User: The target is a HEPN domain-containing protein.

Target sequence: MNSRHTWQQEYQSEIEHAELARLNGNAGMARVCARRAAGIVIGEYLARHGYSKLTHSAYDRIALFNRLPEVDQGLKIIAQHFLLKVNKNHEFAQDLDLIKDAQILKKTLLTNEN

Starting antibody Fv, numbered sequentially along each chain: VH: QVQLQQPGTDLVKPGASVKLSCKASGYTFTGFFMHWVKQRPGQGLEWIGNIYPGYGQTNQNEKFKNKATLTVDKSSSTAYMHLSSLTSEDSAVYYCAIEYSGFEYWGQGTTLTVSS VL: DIVMTQSQKFMSTSVGDRVSVTCKASQNEIVLPAWYQQKPGQSPKALIYSASKRFSGVPDRFTGSGSGTDFTLTISDVQSEDLTEYFCEQVNADSDTFGGGTKLEIK

In silico complex, binder last:
Amino acid sequence: MNSRHTWQQEYQSEIEHAELARLNGNAGMARVCARRAAGIVIGEYLARHGYSKLTHSAYDRIALFNRLPEVDQGLKIIAQHFLLKVNKNHEFAQDLDLIKDAQILKKTLLTNEN
Amino acid sequence: QVQLQQPGTDLVKPGASVKLSCKASGYTFTGFFMHWVKQRPGQGLEWIGNIYPGYGQTNQNEKFKNKATLTVDKSSSTAYMHLSSLTSEDSAVYYCAIEYSGFEYWGQGTTLTVSS
Amino acid sequence: DIVMTQSQKFMSTSVGDRVSVTCKASQNEIVLPAWYQQKPGQSPKALIYSASKRFSGVPDRFTGSGSGTDFTLTISDVQSEDLTEYFCEQVNADSDTFGGGTKLEIK
């Protein structure tokens, strides 16, 4: 199945939803959308590198990505941010920008030829 | 070089509590999950849970939910596991481990003996 | 929760043989287990990640294979130092599970 443009459209939609949620003060939804965006990027990366099909779970994709030895420590640290659970006091989001983290993952892992 | 230092032994009485330590060095302590694993004599490895030291978030095996509490001290790069209401079934070796591409780095383990 | 089952607790083999240690997952959604070796009195040592890839420094005689729910660690040309215990392990985002272990013994 050819899904090269479908993942990019889904990724962009999640980033836009995350940015809108953040603008509206909904940090929880912003984090959910950012994690979904990271899961889309990592899912495409895994597919390109011959790994078996995984669940649709962004958590599972990110956990397996962090076990890849070719991924440097800096990217693993960024990806670990998406495995953190949100508490109800919103303390998680103050010093992390999961939207920017997802964008770094996409830019670093997926280079599209045009 | 990644290192995880654990005390070699600890001896406690039934019903007491103990706090096991794992001092980490050689990597970004706050950026990776620290895992704890139990091994009774002659038995296999049991995953207890993990903690993300940067924010203190934990995941735990349901079997250990009321037995183990995981914490960290970021300033000393030390992870802790508090075990409560000790019985002879808690006598085991307890490992800390870091996950990079698998559990590549393990402490030497603390042998906990709960005297009856 | 996914259960990892190593159906044989003990296996007999001889130096120079080929032996296979098996591990079965209770579900078929996750396919990338790791394998560990543990010698008496020592911490586990990582051998295989992502079902089939060797960690650096692991001898070529250790091979991981399998897919779906059935995974195998094969040791070709068994050495005396290989007569010890092996565990499979599966990662999830919020949990990890080890197999029960398989001890290789001299026949």

Reply: All structures and binding effects here are predicted, not measured.

User: The first variant has four heavy-chain swaps: Y to F at position 27, Y to E at 52, Y to R at 55 and Y to N at 100. Is it an improvement or a regression?

Reply: A predicted regression, so the starting design remains the parent. There, heavy Y52 rests against target Q80 and L84, while heavy Y55 lies against target L84, D95 and L96 and hydrogen-bonds to D95. Heavy Y100 hydrogen-bonds to target Q73, which heavy Y27 grazes. The variant cannot be placed reliably. Trading aromatic rings for charges beside leucines may hurt, but no single swap can be blamed.

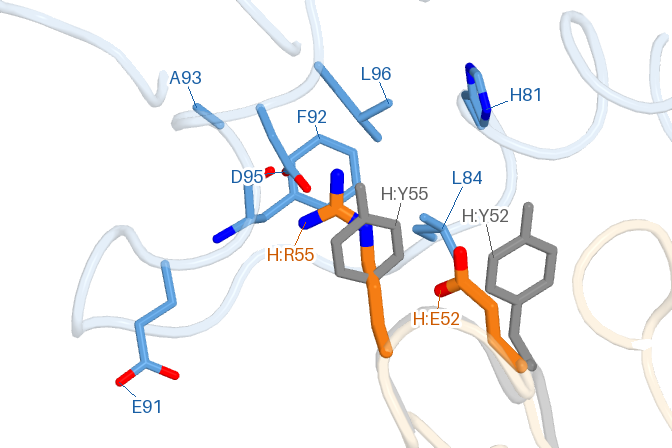
Heavy Y to R at 55 and Y to E at 52, overlaid on the parent's pose near target L84, D95 and L96, with old side chains gray, new ones orange and target residues blue. Dashes in these pictures mark polar contacts in a single prediction; a bond that most other predictions lack is treated as absent in the text.

User: True or false: A to Y at light position 93 changes binding very little.

Reply: True, as modelled, and the parent stays. Both side chains sit against target Y59, so the larger ring finds no new partner.

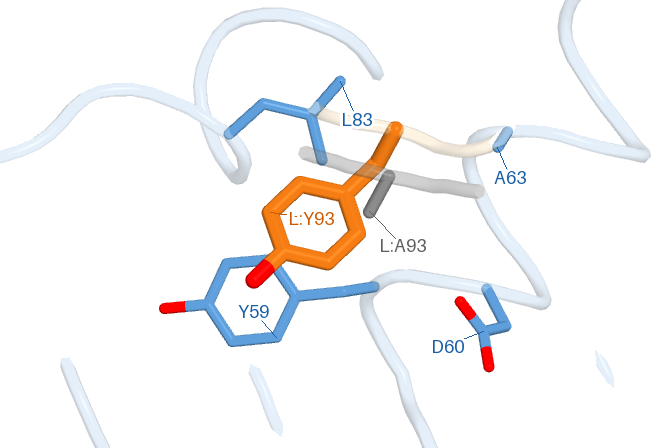
Light A to Y at 93, near target Y59, D60 and A63.

User: Take heavy F to W at position 33, N to Q at 59 and S to M at 101, with light V to L at 31. Does that reduce affinity?

Reply: Yes, predicted affinity decreases. In the parent, heavy F33 touches target L83, heavy N59 hydrogen-bonds to target K85, and light V31 has no stable partner. Heavy S101 sits against target R67 and P69, hydrogen-bonding to K76 and the R67 backbone. Methionine lacks serine's hydroxyl, which could matter, but the variant's contacts are uncertain and the swaps cannot be separated.

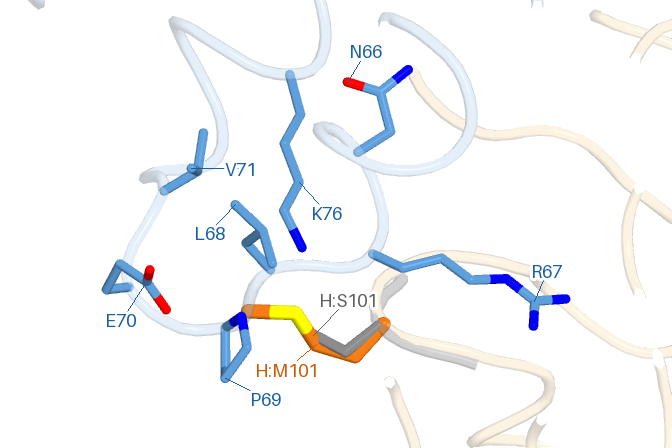
Heavy S to M at 101, overlaid on the parent's pose near target R67, P69 and K76.

User: How does Y to K at heavy position 55 change affinity?

Reply: It probably lowers it, according to the prediction. No dependable binding pose emerges, but lysine's flexible chain is likely a poor substitute for a broad ring against target L84 and L96. Any attraction to the acidic target D95 apparently fails to compensate.

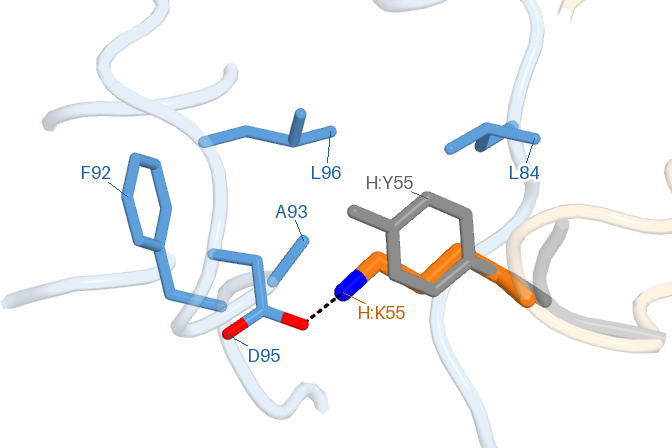
Heavy Y to K at 55, near target L84, D95 and L96.

User: Is Y to D at heavy position 55 an improvement or a regression?

Reply: A computed regression, again with unresolved contacts. Aspartate might repel target D95, but since both charges fare worse, losing tyrosine's ring and hydrogen bond is the simpler explanation.

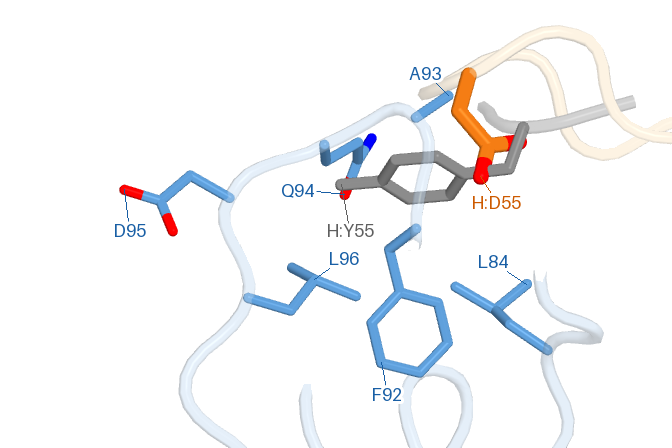
Heavy Y to D at 55, near target L84, D95 and L96.

User: True or false: E to L at light position 29 changes binding very little.

Reply: False; predicted binding deteriorates. Light E29 only brushes target K53 and T55, and the leucine variant has no trustworthy placement. The contacts don't explain this loss.

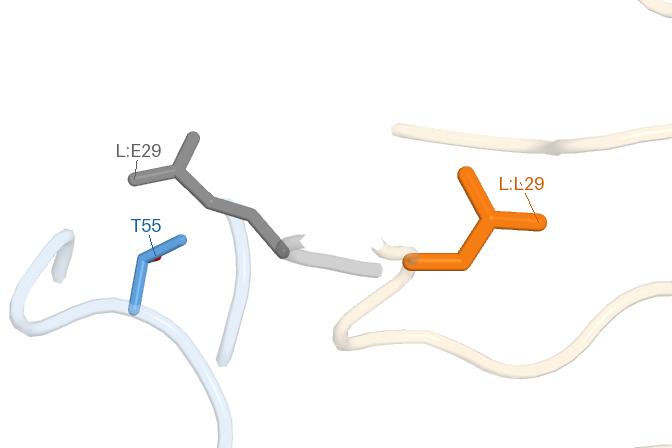
Light E to L at 29, overlaid on the parent's pose near target T55.

User: Does affinity fall with heavy Y to Q at position 27, F to N at 33 and Y to A at 52, plus light V to T at 31?

Reply: Yes, it is expected to fall. Heavy Y27 and light V31 make little contact in the parent, whereas heavy F33 and Y52 together cover target Q80, L83 and L84. Removing those rings plausibly costs hydrophobic contact, though the new arrangement is unclear and neither swap is tested alone.

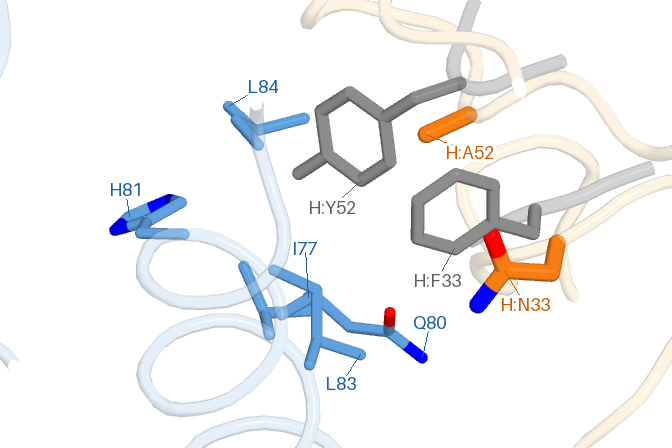
Heavy F to N at 33 and Y to A at 52, overlaid on the parent's pose near target Q80, L83 and L84.

User: How does N to T at light position 92 change affinity?

Reply: It probably raises it, by the prediction, and this variant becomes the parent. Asparagine skims target A63, while threonine skims both D60 and A63. Elsewhere, heavy N59 loses its hydrogen bond to target K85. These changes don't readily account for the gain.

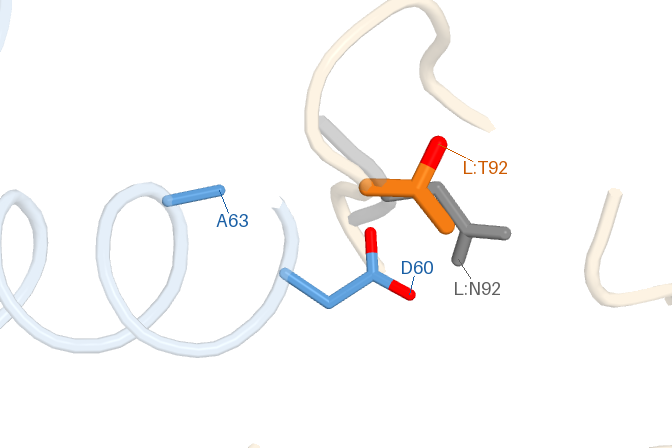
Light N to T at 92, near target D60 and A63.

User: On this new parent, is Y to K at heavy position 55 an improvement or a regression?

Reply: A large predicted regression. Heavy Y55 here contacts target A93 as well as L84, D95 and L96, and keeps its hydrogen bond to D95. Lysine again yields no convincing pose, reinforcing the inference that this patch prefers tyrosine.

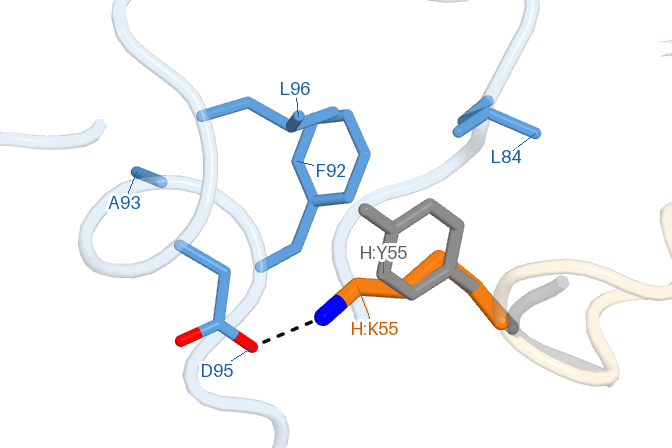
Heavy Y to K at 55, near target L84, A93, D95 and L96.

User: True or false: K to L at light position 53 changes binding very little.

Reply: False; modelled binding deteriorates sharply. Light K53 lies against target Y51 and hydrogen-bonds to it. Where leucine would sit is uncertain, but its side chain cannot make that bond and offers no positive charge to nearby target E70, which may explain the drop.

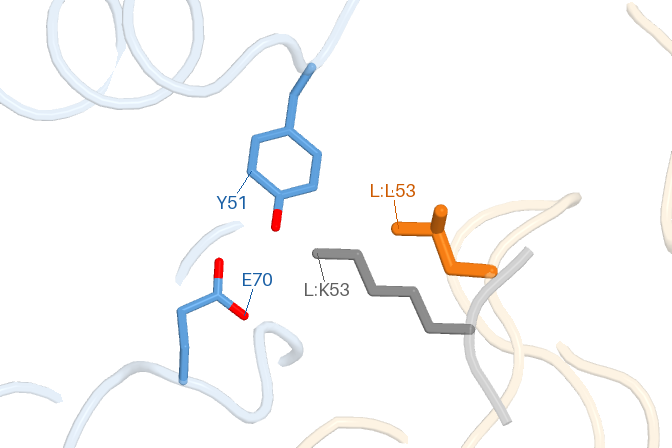
Light K to L at 53, near target Y51 and E70.

User: Consider heavy Q to K at position 57, G to A at 102 and F to M at 103, with light S to Q at 50. Do they reduce affinity?

Reply: Yes, computed affinity falls steeply. In the parent, heavy Q57 hydrogen-bonds to the backbone of target L83 and K85 and leans on L84 and K85. The other three lightly touch target R67, with light S50 also grazing target Y51 and L68. A lysine beside target K85 could be repelled, but with four swaps and no reliable structure, that is only a guess.

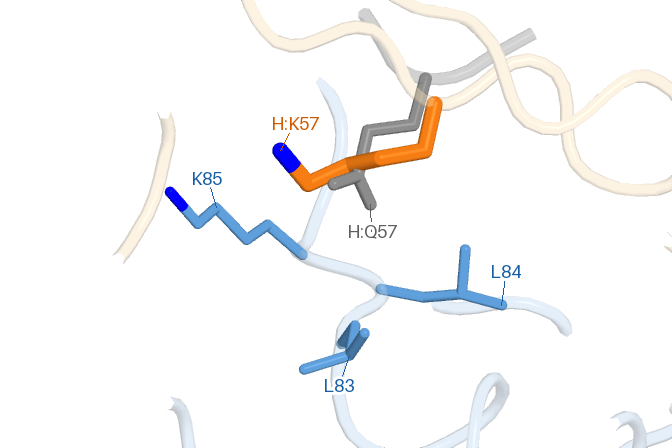
Heavy Q to K at 57, overlaid on the parent's pose near target L83, L84 and K85.

User: How does G to Y at heavy position 102 change affinity?

Reply: It is predicted to raise it, and the swap carries forward. Glycine hardly reaches target R67, whereas tyrosine settles against R67 and L68 and forms a backbone-to-backbone hydrogen bond with R67.

Elsewhere, light Y49 gains a hydrogen bond to target E70, light S50 meets target Y51, and light F55 meets target P69. Light D96 loses its salt bridge to target R67, but the broader contact seems to outweigh that.

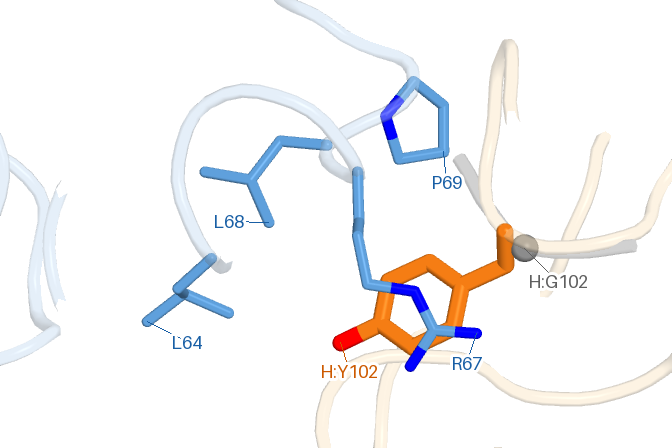
Heavy G to Y at 102, near target L64, R67, L68 and P69.

User: Now take heavy T to S at position 28 and S to N at 101, with light E to Y at 29 and V to F at 91. Improvement or regression?

Reply: A predicted improvement, making this the parent. Light V91 touches only target R67, while F91 spans target A63, L64 and R67, a helical surface with nonpolar parts suited to a ring. Light E29 sits near the like-charged target D60; the neutral Y29 just brushes target H56.

Heavy N101 keeps serine's contact with target P69 and adds a hydrogen bond to K76. Heavy S28 gives up threonine's hydrogen bond to target Q73 and most of its contact with I77. Light D96 also regains its salt bridge to target R67. Better packing and less repulsion may both help, but no swap earns the credit alone.

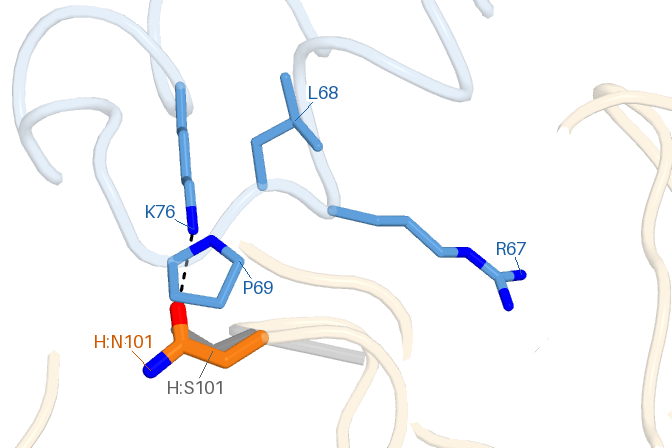
Heavy S to N at 101, near target R67, P69 and K76.

User: True or false: F to D at heavy position 32 changes binding very little.

Reply: False; predicted binding weakens. Phenylalanine lies across target Q73, K76 and I77 on a helix. Aspartate exchanges those contacts for a hydrogen bond to target Q80, apparently too little to repay the lost packing.

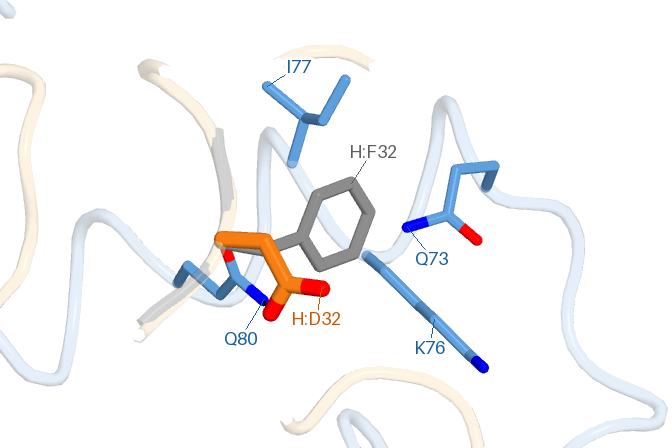
Heavy F to D at 32, near target Q73, K76, I77 and Q80.

User: Does Q to N at heavy position 57 reduce affinity?

Reply: No, modelled affinity seems steady, and the parent is kept. The shorter amide still touches target L84 and hydrogen-bonds to the K85 backbone. Its bond to the target L83 backbone disappears, as does the one from the light I30 backbone to target H56, seemingly at little cost.

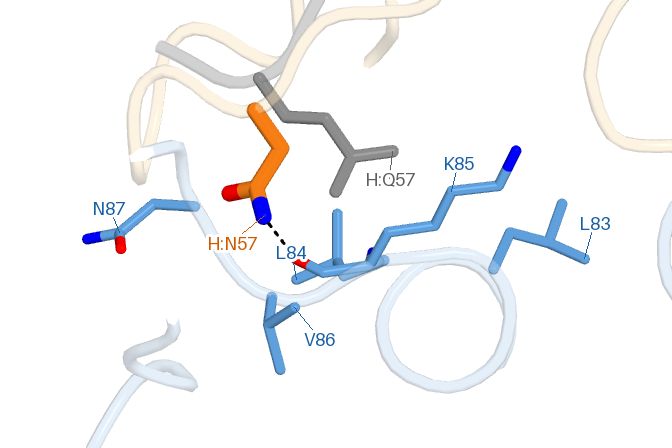
Heavy Q to N at 57, near target L83, L84 and K85.

User: Which design is best overall?

Reply: The one with heavy T to S at position 28, S to N at 101 and G to Y at 102, and light E to Y at 29, V to F at 91 and N to T at 92. It is predicted to bind far better than the start, with a confidently modelled interface.

Its sequence: VH: QVQLQQPGTDLVKPGASVKLSCKASGYSFTGFFMHWVKQRPGQGLEWIGNIYPGYGQTNQNEKFKNKATLTVDKSSSTAYMHLSSLTSEDSAVYYCAIEYNYFEYWGQGTTLTVSS VL: DIVMTQSQKFMSTSVGDRVSVTCKASQNYIVLPAWYQQKPGQSPKALIYSASKRFSGVPDRFTGSGSGTDFTLTISDVQSEDLTEYFCEQFTADSDTFGGGTKLEIK

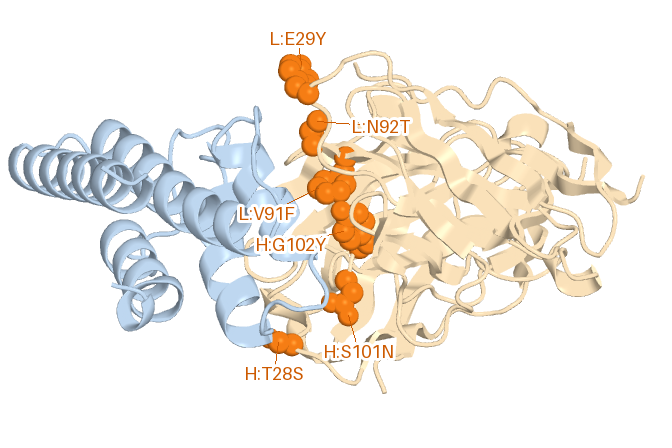
The final complex, with the target pale blue, the binder pale orange and side chains that differ from the start as orange spheres.

User: What does this target want from a binder?

Reply: The predictions favor surrounding target R67 with acids and rings: heavy E99, light E89 and light D96 form salt bridges, while heavy Y102 and light F91 press against it. They also favor aromatics at heavy 32, against target Q73, K76 and I77, and at heavy 55 and probably 52, around target L84.

Polar partners complete the interface: lysine at light 53 for target Y51 and E70, an amide of either length at heavy 57 for the target K85 backbone, and heavy Y100 and N101 for target Q73 and K76. Threonine is favored at light 92 for unclear reasons, and light 93 accepts alanine or tyrosine.

The predictions argue against replacing the rings at heavy 32 or 55 with the charged side chains tried, and against leucine at light 53 or 29.